The target is the cell division protein FtsA from Verrucomicrobiota.

Target sequence: MPLDVEDVVFGGLASAQVVLTQHQKDLGALVIDIGGGTTDYILYADGAVKQSGCIAIGGDHITNDISMGLRIPMARAEKLKIEEGSCVLGNCFPGEMILLKDDSGFAGKEIERETLNTIIHMRLRETLELLKRRLDEEPFINYLGGGIFITGGCSLLNGIDNLAEEIFEMPAHAAHAQTTSGVTAAVENPQFSTAIGLIKYAQAVQTDRPARGFGRILGRIFSGRR

Starting minibinder: RSELERLQAMVDAGASQREIEDRIDEMMARGIRPQLLRVDGDTAYFFFQSGSESRLLRVTRQDSGELTATMSPITLSEAIRILAQ

Predicted starting complex, target first:
Amino acid sequence: MPLDVEDVVFGGLASAQVVLTQHQKDLGALVIDIGGGTTDYILYADGAVKQSGCIAIGGDHITNDISMGLRIPMARAEKLKIEEGSCVLGNCFPGEMILLKDDSGFAGKEIERETLNTIIHMRLRETLELLKRRLDEEPFINYLGGGIFITGGCSLLNGIDNLAEEIFEMPAHAAHAQTTSGVTAAVENPQFSTAIGLIKYAQAVQTDRPARGFGRILGRIFSGRR
Amino acid sequence: RSELERLQAMVDAGASQREIEDRIDEMMARGIRPQLLRVDGDTAYFFFQSGSESRLLRVTRQDSGELTATMSPITLSEAIRILAQ
């Protein structure tokens, strides 16, 4: 059975019931549910639904992009997205590789973490910008006192709240907080403390760096040749 | 009419490197940031994305040291193939 408008509205309403308090609905809030095949949304202002709908893009599109871009089977791309994926650009050291081990029916492969994260980032940015453009047709998006709430399977992607906050220019929260709780790194094996430190340094380098002029970017790219 | 269409029109009309850089800086200030996809020899490939619209900017360093640019429409799938080459 194909989805229709009523099915989309019910999906967004169910997500809002789980994610939002009545106070947040009264302040104004946007819920974005990034599912497999669609991204559903519902916008509250003054305690009432003002807008809802869906975009026919979701987590399955990200998996397909990874599969096609990295030339790996869909099942491997899905596992890679879940286990290693991030939507944060440069959340890795330059040249950092992920090893996809040999498995029944799949020869092993090395892929660049930066490439994986960039594919994920580019698709999510498109998805969220399309949503923002649709919502910008009405002025309510600028008056959400409760903020933006991201749920659904893709809410687990590292950095999704920061990406949404950048695009919508207001606070955004992943509603699946138990997967983002801090882990006290009582690493008993010294070989692994370096990897944790590298991850923390990569995140620090990436975070909130001010945009530099495009001419400086070109200068850095081409300076090593002459 | 769009930001990406306007930039492409400037590039197609042969705007100077400075004019193109200034325009891109304005776009970056409004949240439209180029994504570097690849550097291949003397050519850098930048992906511009605004909603469902996307374009590729190719910047090539000539033997003289001068930078030249071309711009064309591109799909997200095509950009991913450049990125992952």

All structures and binding outcomes here are computed predictions, not measurements.

## Positions 51 and 83

What do Gly51Arg and Leu83Ile do to the starting binder? Loop residue Gly51 hydrogen-bonds through its backbone to the target's Glu129, while Leu83, in helix 3, rests against the target's Thr115 and Thr118.

The variant is predicted to bind better and becomes the incumbent, the best design so far. Arg51 keeps the backbone bond, and Ile83 now meets the target's Gly69 and Ile119. Binder residues Ser52 and Ala84 gain backbone bonds to the target's Glu129 and Arg71, respectively. A better-seated helix or a positive charge near glutamate could explain the gain.

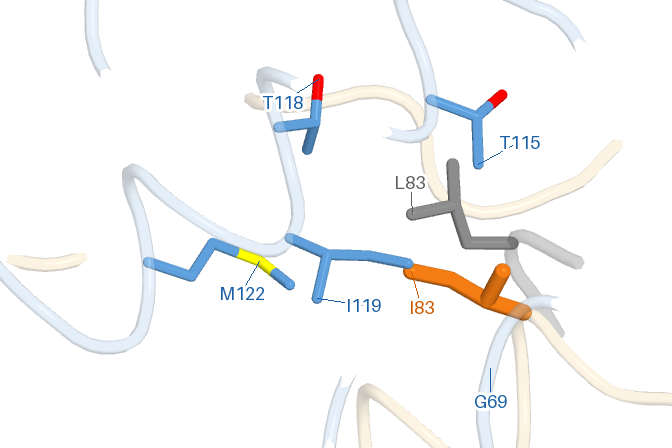
Leu83Ile, with the old side chain gray, the new one orange, and target residues including Gly69, Thr115, Thr118 and Ile119 blue. Only one of the repeated predictions is pictured each time, with dashes for its possible hydrogen bonds; only those that persist from model to model count as bonds in the text.

## Positions 49, 52 and 80

How do Gln49Arg, Ser52Asp and Ile80Phe fare? Gln49 hydrogen-bonds to the backbone of the target's Met122, Ser52 bonds to its Glu129, and Ile80 nestles against its Asp65, Met68 and Ile119.

Predicted affinity decreases sharply. The binder docks differently, with Arg49 near the target's Glu84 and Phe80 against its Gly153 and Leu156. Charge repulsion at 52 or added bulk at 49 and 80 may spoil the original fit.

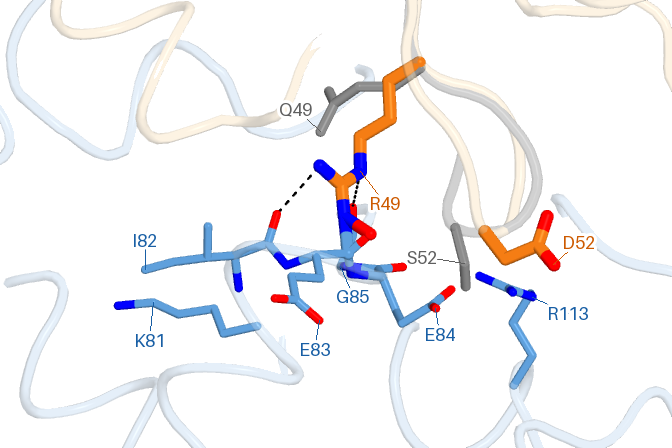
Gln49Arg and Ser52Asp near target Ile82, Glu84 and Arg113, with the old binder overlaid on the new pose.

## Positions 44, 50 and 67

What follows from Ala44Tyr, Ser50Asp and Leu67Tyr? Among these strand residues, Ala44 touches the target's Ile221 and Phe222, Ser50 grazes its Glu129, and Leu67 meets its Leu218 and Phe222.

The trio is expected to enhance affinity and is carried forward. Yet neither tyrosine holds a steady target contact in this model, and Asp50 puts a negative charge near the target's Glu129. The contacts do not explain the gain.

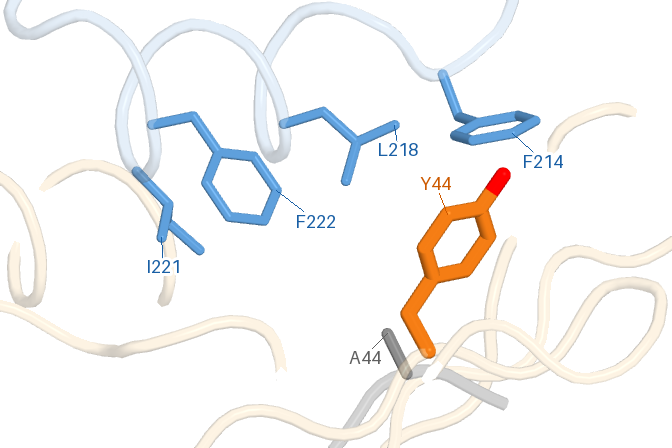
Ala44Tyr with target Phe214, Leu218, Ile221 and Phe222.

## Positions 36 and 83

What about Leu36Phe with Ile83Glu? Leu36 now has no consistent target partner, while Ile83 leans on the target's Ile119.

This variant is expected to be a much weaker binder, and it cannot be placed reliably. Forcing a carboxylate against a hydrophobic patch is a plausible cause, though Phe36 may contribute.

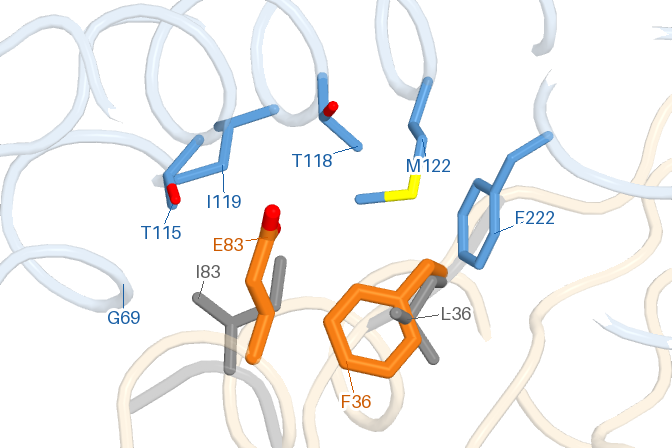
Ile83Glu and Leu36Phe overlaid on the earlier pose, with target Gly69, Ile119 and Phe222.

## Positions 35 and 67

How does the binder respond to Gln35Lys and Tyr67Ile? Gln35 lies against the target's Leu89 and Thr118, and Tyr67 lacks a lasting contact.

Predicted affinity increases, making this the incumbent. Lys35 keeps both contacts despite the like charge of the target's Arg125 nearby. Ile67 reaches the target's Phe222, and the binder's Gln17 gains a backbone bond to target Leu218. Restored hydrophobic packing may help, but neither mutation is tested alone.

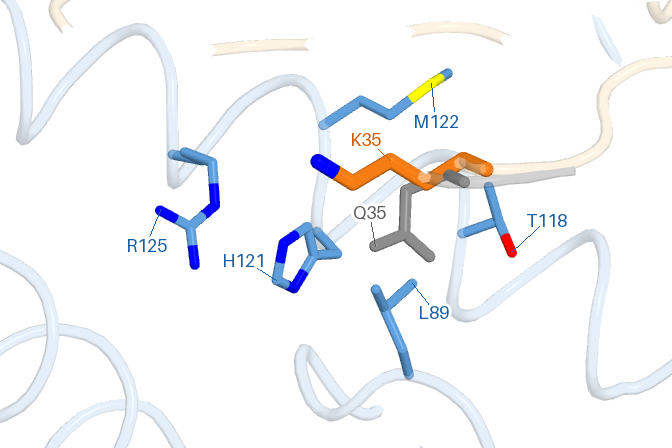
Gln35Lys with target Leu89, Thr118 and Arg125.

## Positions 49 and 50

What happens with Gln49Arg and Asp50Ser? Gln49 bonds to the target's Met122 backbone and touches its Arg125, while Asp50 sits near its Glu129.

The pair is predicted to bind far worse, with no dependable docking. Earlier designs accommodate Ser50, so suspicion falls on Arg49, which may lose the hydrogen bond and repel the target's arginine.

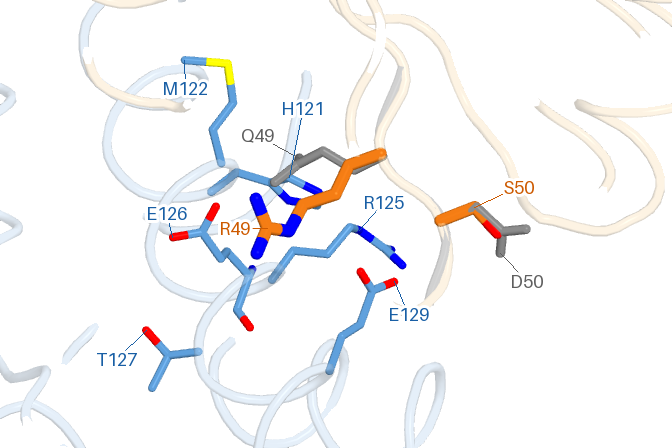
Gln49Arg and Asp50Ser overlaid on the earlier pose, with target Met122, Arg125 and Glu129.

## Positions 50 and 76

And if Asp50Ser accompanies Leu76Phe? Asp50 neighbors the target's Glu129, and Leu76, in helix 3, fits against its Met122, Arg123 and Glu126.

A large drop in affinity is expected, and the binder's position becomes uncertain. A rigid ring may not fit where leucine does, although losing Asp50 could also matter.

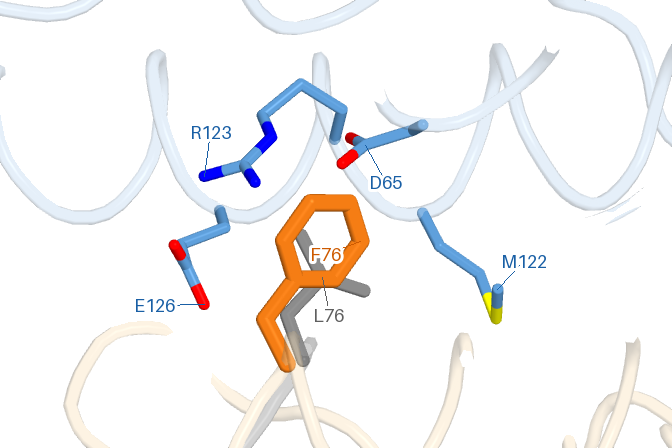
Leu76Phe overlaid on the earlier pose, with target Met122, Arg123 and Glu126.

## Positions 57 and 65

What comes of Leu57Tyr and Gly65Ser? Leu57 contacts the target's Phe214, and Gly65 just brushes its Phe222.

The variant is predicted to bind worse. Neither replacement keeps a steady contact, and the binder's Gln17 loses its packing against target Leu218. The larger, more polar tyrosine may suit the phenylalanine surface less well than leucine.

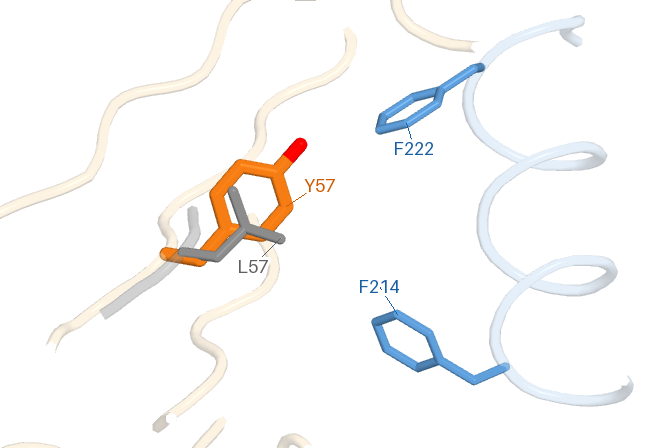
Leu57Tyr with target Phe214 and Phe222.

## Positions 51 and 72

Where do Arg51Gly and Ser72Thr lead? Arg51 makes a backbone bond to the target's Glu129, while Ser72 has no regular target partner.

Predicted affinity decreases. Gly51 only skims that glutamate, Thr72 adds no contact, and the binder's Gln17 lets go of target Leu218. Glycine makes the same bond in the starting design, so arginine may steady the loop without being essential to the bond.

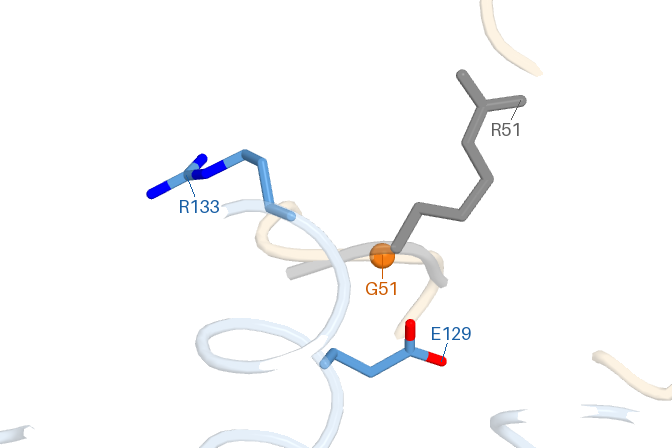
Arg51Gly with target Glu129 and Arg133.

## Positions 57 and 61

What do Leu57Trp and Arg61Met change? Both lie in strand 3, Leu57 against the target's Phe214 and Arg61 against its Ile221.

These mutations are expected to reduce affinity. The pose shifts, bringing Trp57 to the target's Leu218 and Met61 to its Phe214, while the binder's Gln17 and Ile24 lose contacts. Tryptophan's bulk may displace this target helix.

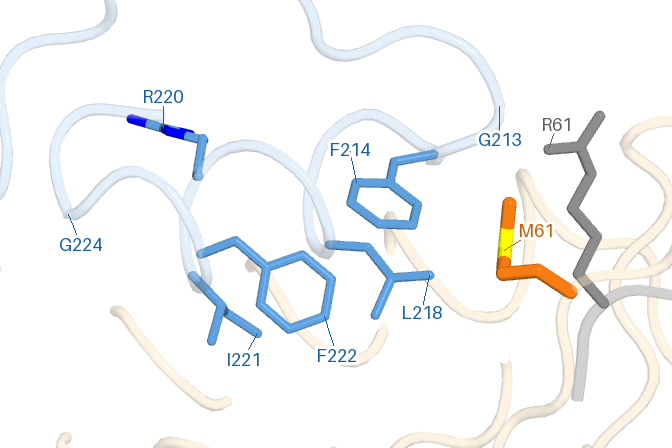
Arg61Met with target Phe214, Leu218 and Ile221.

## Positions 47, 64 and 84

How do Phe47Val, Ser64Glu and Ala84Gln play out? Phe47 covers the target's Met122, and Ser64 has no stable contact. Ala84 sits against the target's Gly69 and makes a backbone bond to its Arg71.

A far weaker binder is expected, with no trustworthy placement. Valine may leave the methionine uncovered, and glutamine may crowd the close approach to glycine.

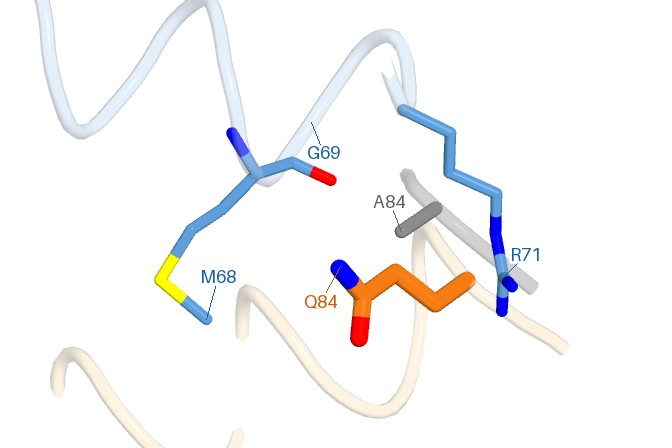
Ala84Gln overlaid on the earlier pose, with target Met68, Gly69 and Arg71.

## Positions 35 and 65

What is the effect of Lys35Tyr with Gly65Val? Lys35 touches the target's Leu89 and Thr118 near its Arg125, and Gly65 lies at the edge of its Phe222.

The variant is predicted to bind much worse. Tyr35 nonetheless keeps both contacts and adds hydrogen bonds to the target's His121 and Arg125, while Val65 remains peripheral. These contacts leave the loss unexplained, though a branched residue replacing glycine could strain the binder's backbone.

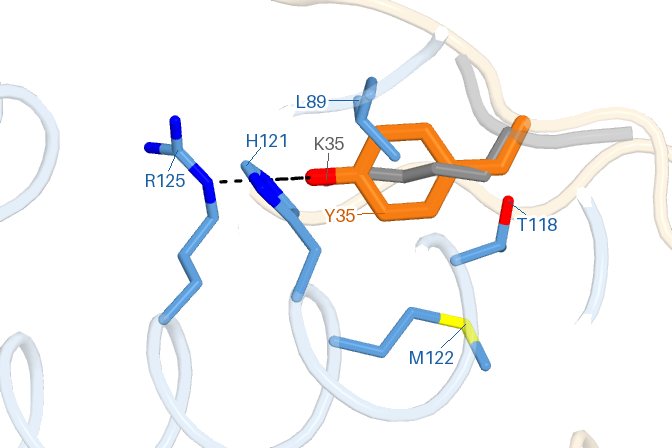
Lys35Tyr with target Leu89, Thr118, His121 and Arg125.

## Positions 61 and 83

What about Arg61Pro and Ile83Met? Arg61 rests on the target's Ile221, and Ile83 on its Gly69 and Ile119.

Predicted affinity falls steeply, and no convincing complex emerges. Proline lacks a backbone NH and may disrupt strand 3, while flexible methionine may fit less snugly than isoleucine.

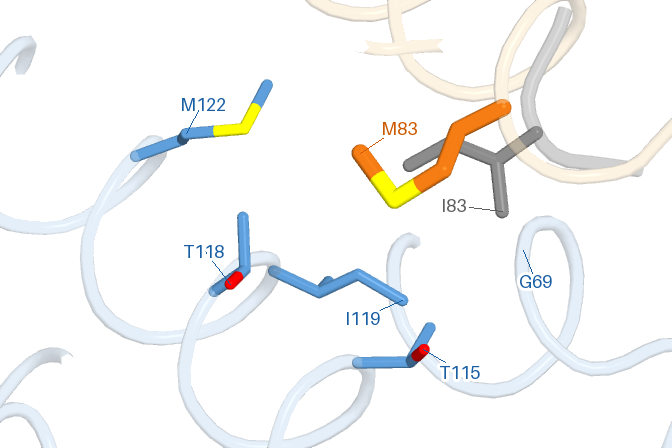
Ile83Met with target Gly69, Thr118 and Ile119.

## Positions 46 and 65

How do Phe46Val and Gly65Phe fare together? Phe46 presses against the target's Phe214, and Gly65 has only a glancing contact with its Phe222.

They are expected to reduce affinity greatly, leaving the docking unresolved. Losing the ring-to-ring contact is one likely cause, and putting bulk in place of glycine is another.

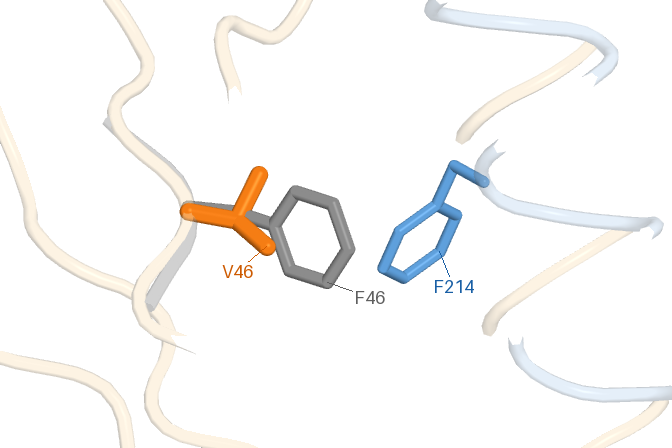
Phe46Val overlaid on the earlier pose, with target Phe214.

## Positions 49 and 61

What happens when Gln49Arg joins Arg61Ala? Gln49 engages the target's Met122 and Arg125, and Arg61 its Ile221.

This variant is predicted to bind far worse and has no reliable orientation. All three Arg49 variants show large predicted losses with different accompanying mutations, which implicates arginine without isolating it. Ala61 may also be too short to reach the target.

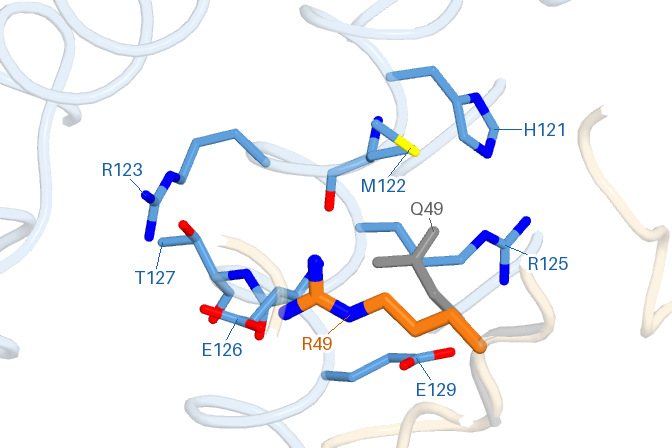
Gln49Arg overlaid on the earlier pose, with target Met122, Arg125 and Glu126.

## Positions 66 and 80

What results from Glu66Gln and Ile80His? Glu66 scarcely reaches the target's Phe222, whereas Ile80 tucks against its Asp65, Met68 and Ile119.

The variant is expected to be a much weaker binder, and its placement is doubtful. Histidine's flat, polar ring probably suits this largely hydrophobic pocket poorly, making it the likelier cause.

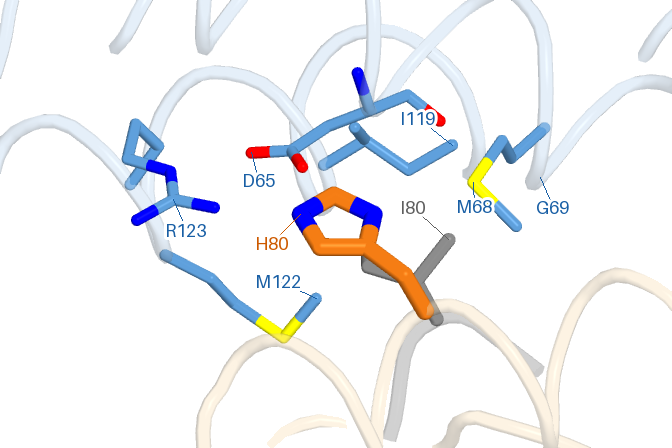
Ile80His overlaid on the earlier pose, with target Asp65, Met68 and Ile119.

## Positions 50, 66 and 84

What do Asp50His, Glu66Asp and Ala84Trp bring? Asp50 lies near the target's Glu129, Glu66 grazes its Phe222, and Ala84 meets its Gly69 and Arg71.

Predicted affinity decreases markedly, with no well-defined pose. Like glutamine, tryptophan may be too large at 84, but the other mutations could share responsibility.

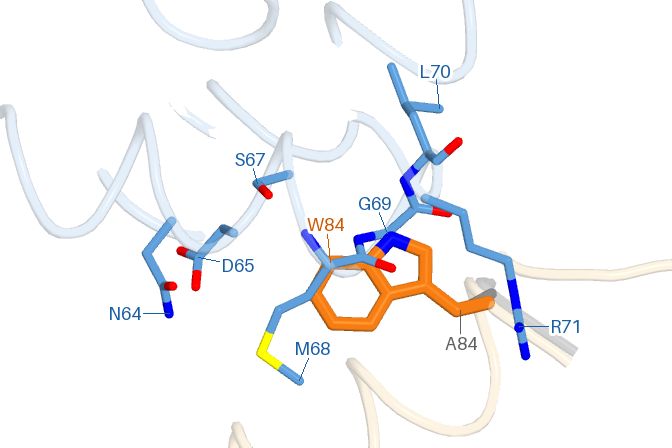
Ala84Trp overlaid on the earlier pose, with target Met68, Gly69 and Arg71.

## The design and its interface

The best design is the incumbent formed by Gln35Lys and Tyr67Ile. Relative to the start, it carries Gln35Lys, Ala44Tyr, Ser50Asp, Gly51Arg, Leu67Ile and Leu83Ile. It is predicted to bind far better, with a confidently modelled interface in which Tyr44 does touch the target's Ile217 and Ile221.

Final sequence: RSELERLQAMVDAGASQREIEDRIDEMMARGIRPKLLRVDGDTYYFFFQDRSESRLLRVTRQDSGEITATMSPITLSEAIRIIAQ

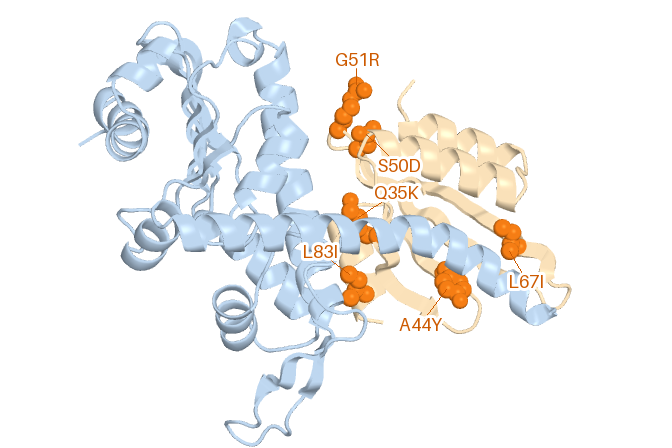
The final complex, with the target pale blue, the binder pale orange and side chains that differ from the start as orange spheres.

Because the mutations come in groups, preferences at single positions are inferences. Against the target helix bearing Phe214, Leu218, Ile221 and Phe222, the predictions favor a mostly hydrophobic binder face: aromatic Phe46, aliphatic Leu57 and Ile67, and the long side chain of Arg61, with Gln17 adding a hydrogen bond.

Around the target's Met122 and Glu129, they favor Phe47 for cover, neutral Gln49 for hydrogen bonding, and Arg51 and Ser52 in the adjoining loop. In the binder's helix 3, they favor aliphatic Leu76, Ile80 and Ile83, followed by small Ala84 against the target's Gly69.

They argue against arginine at binder position 49, large rings at 57, 76 and 80, charge at 83, proline at 61, and added bulk at 65 or 84. Extra contacts alone do not ensure better predicted binding.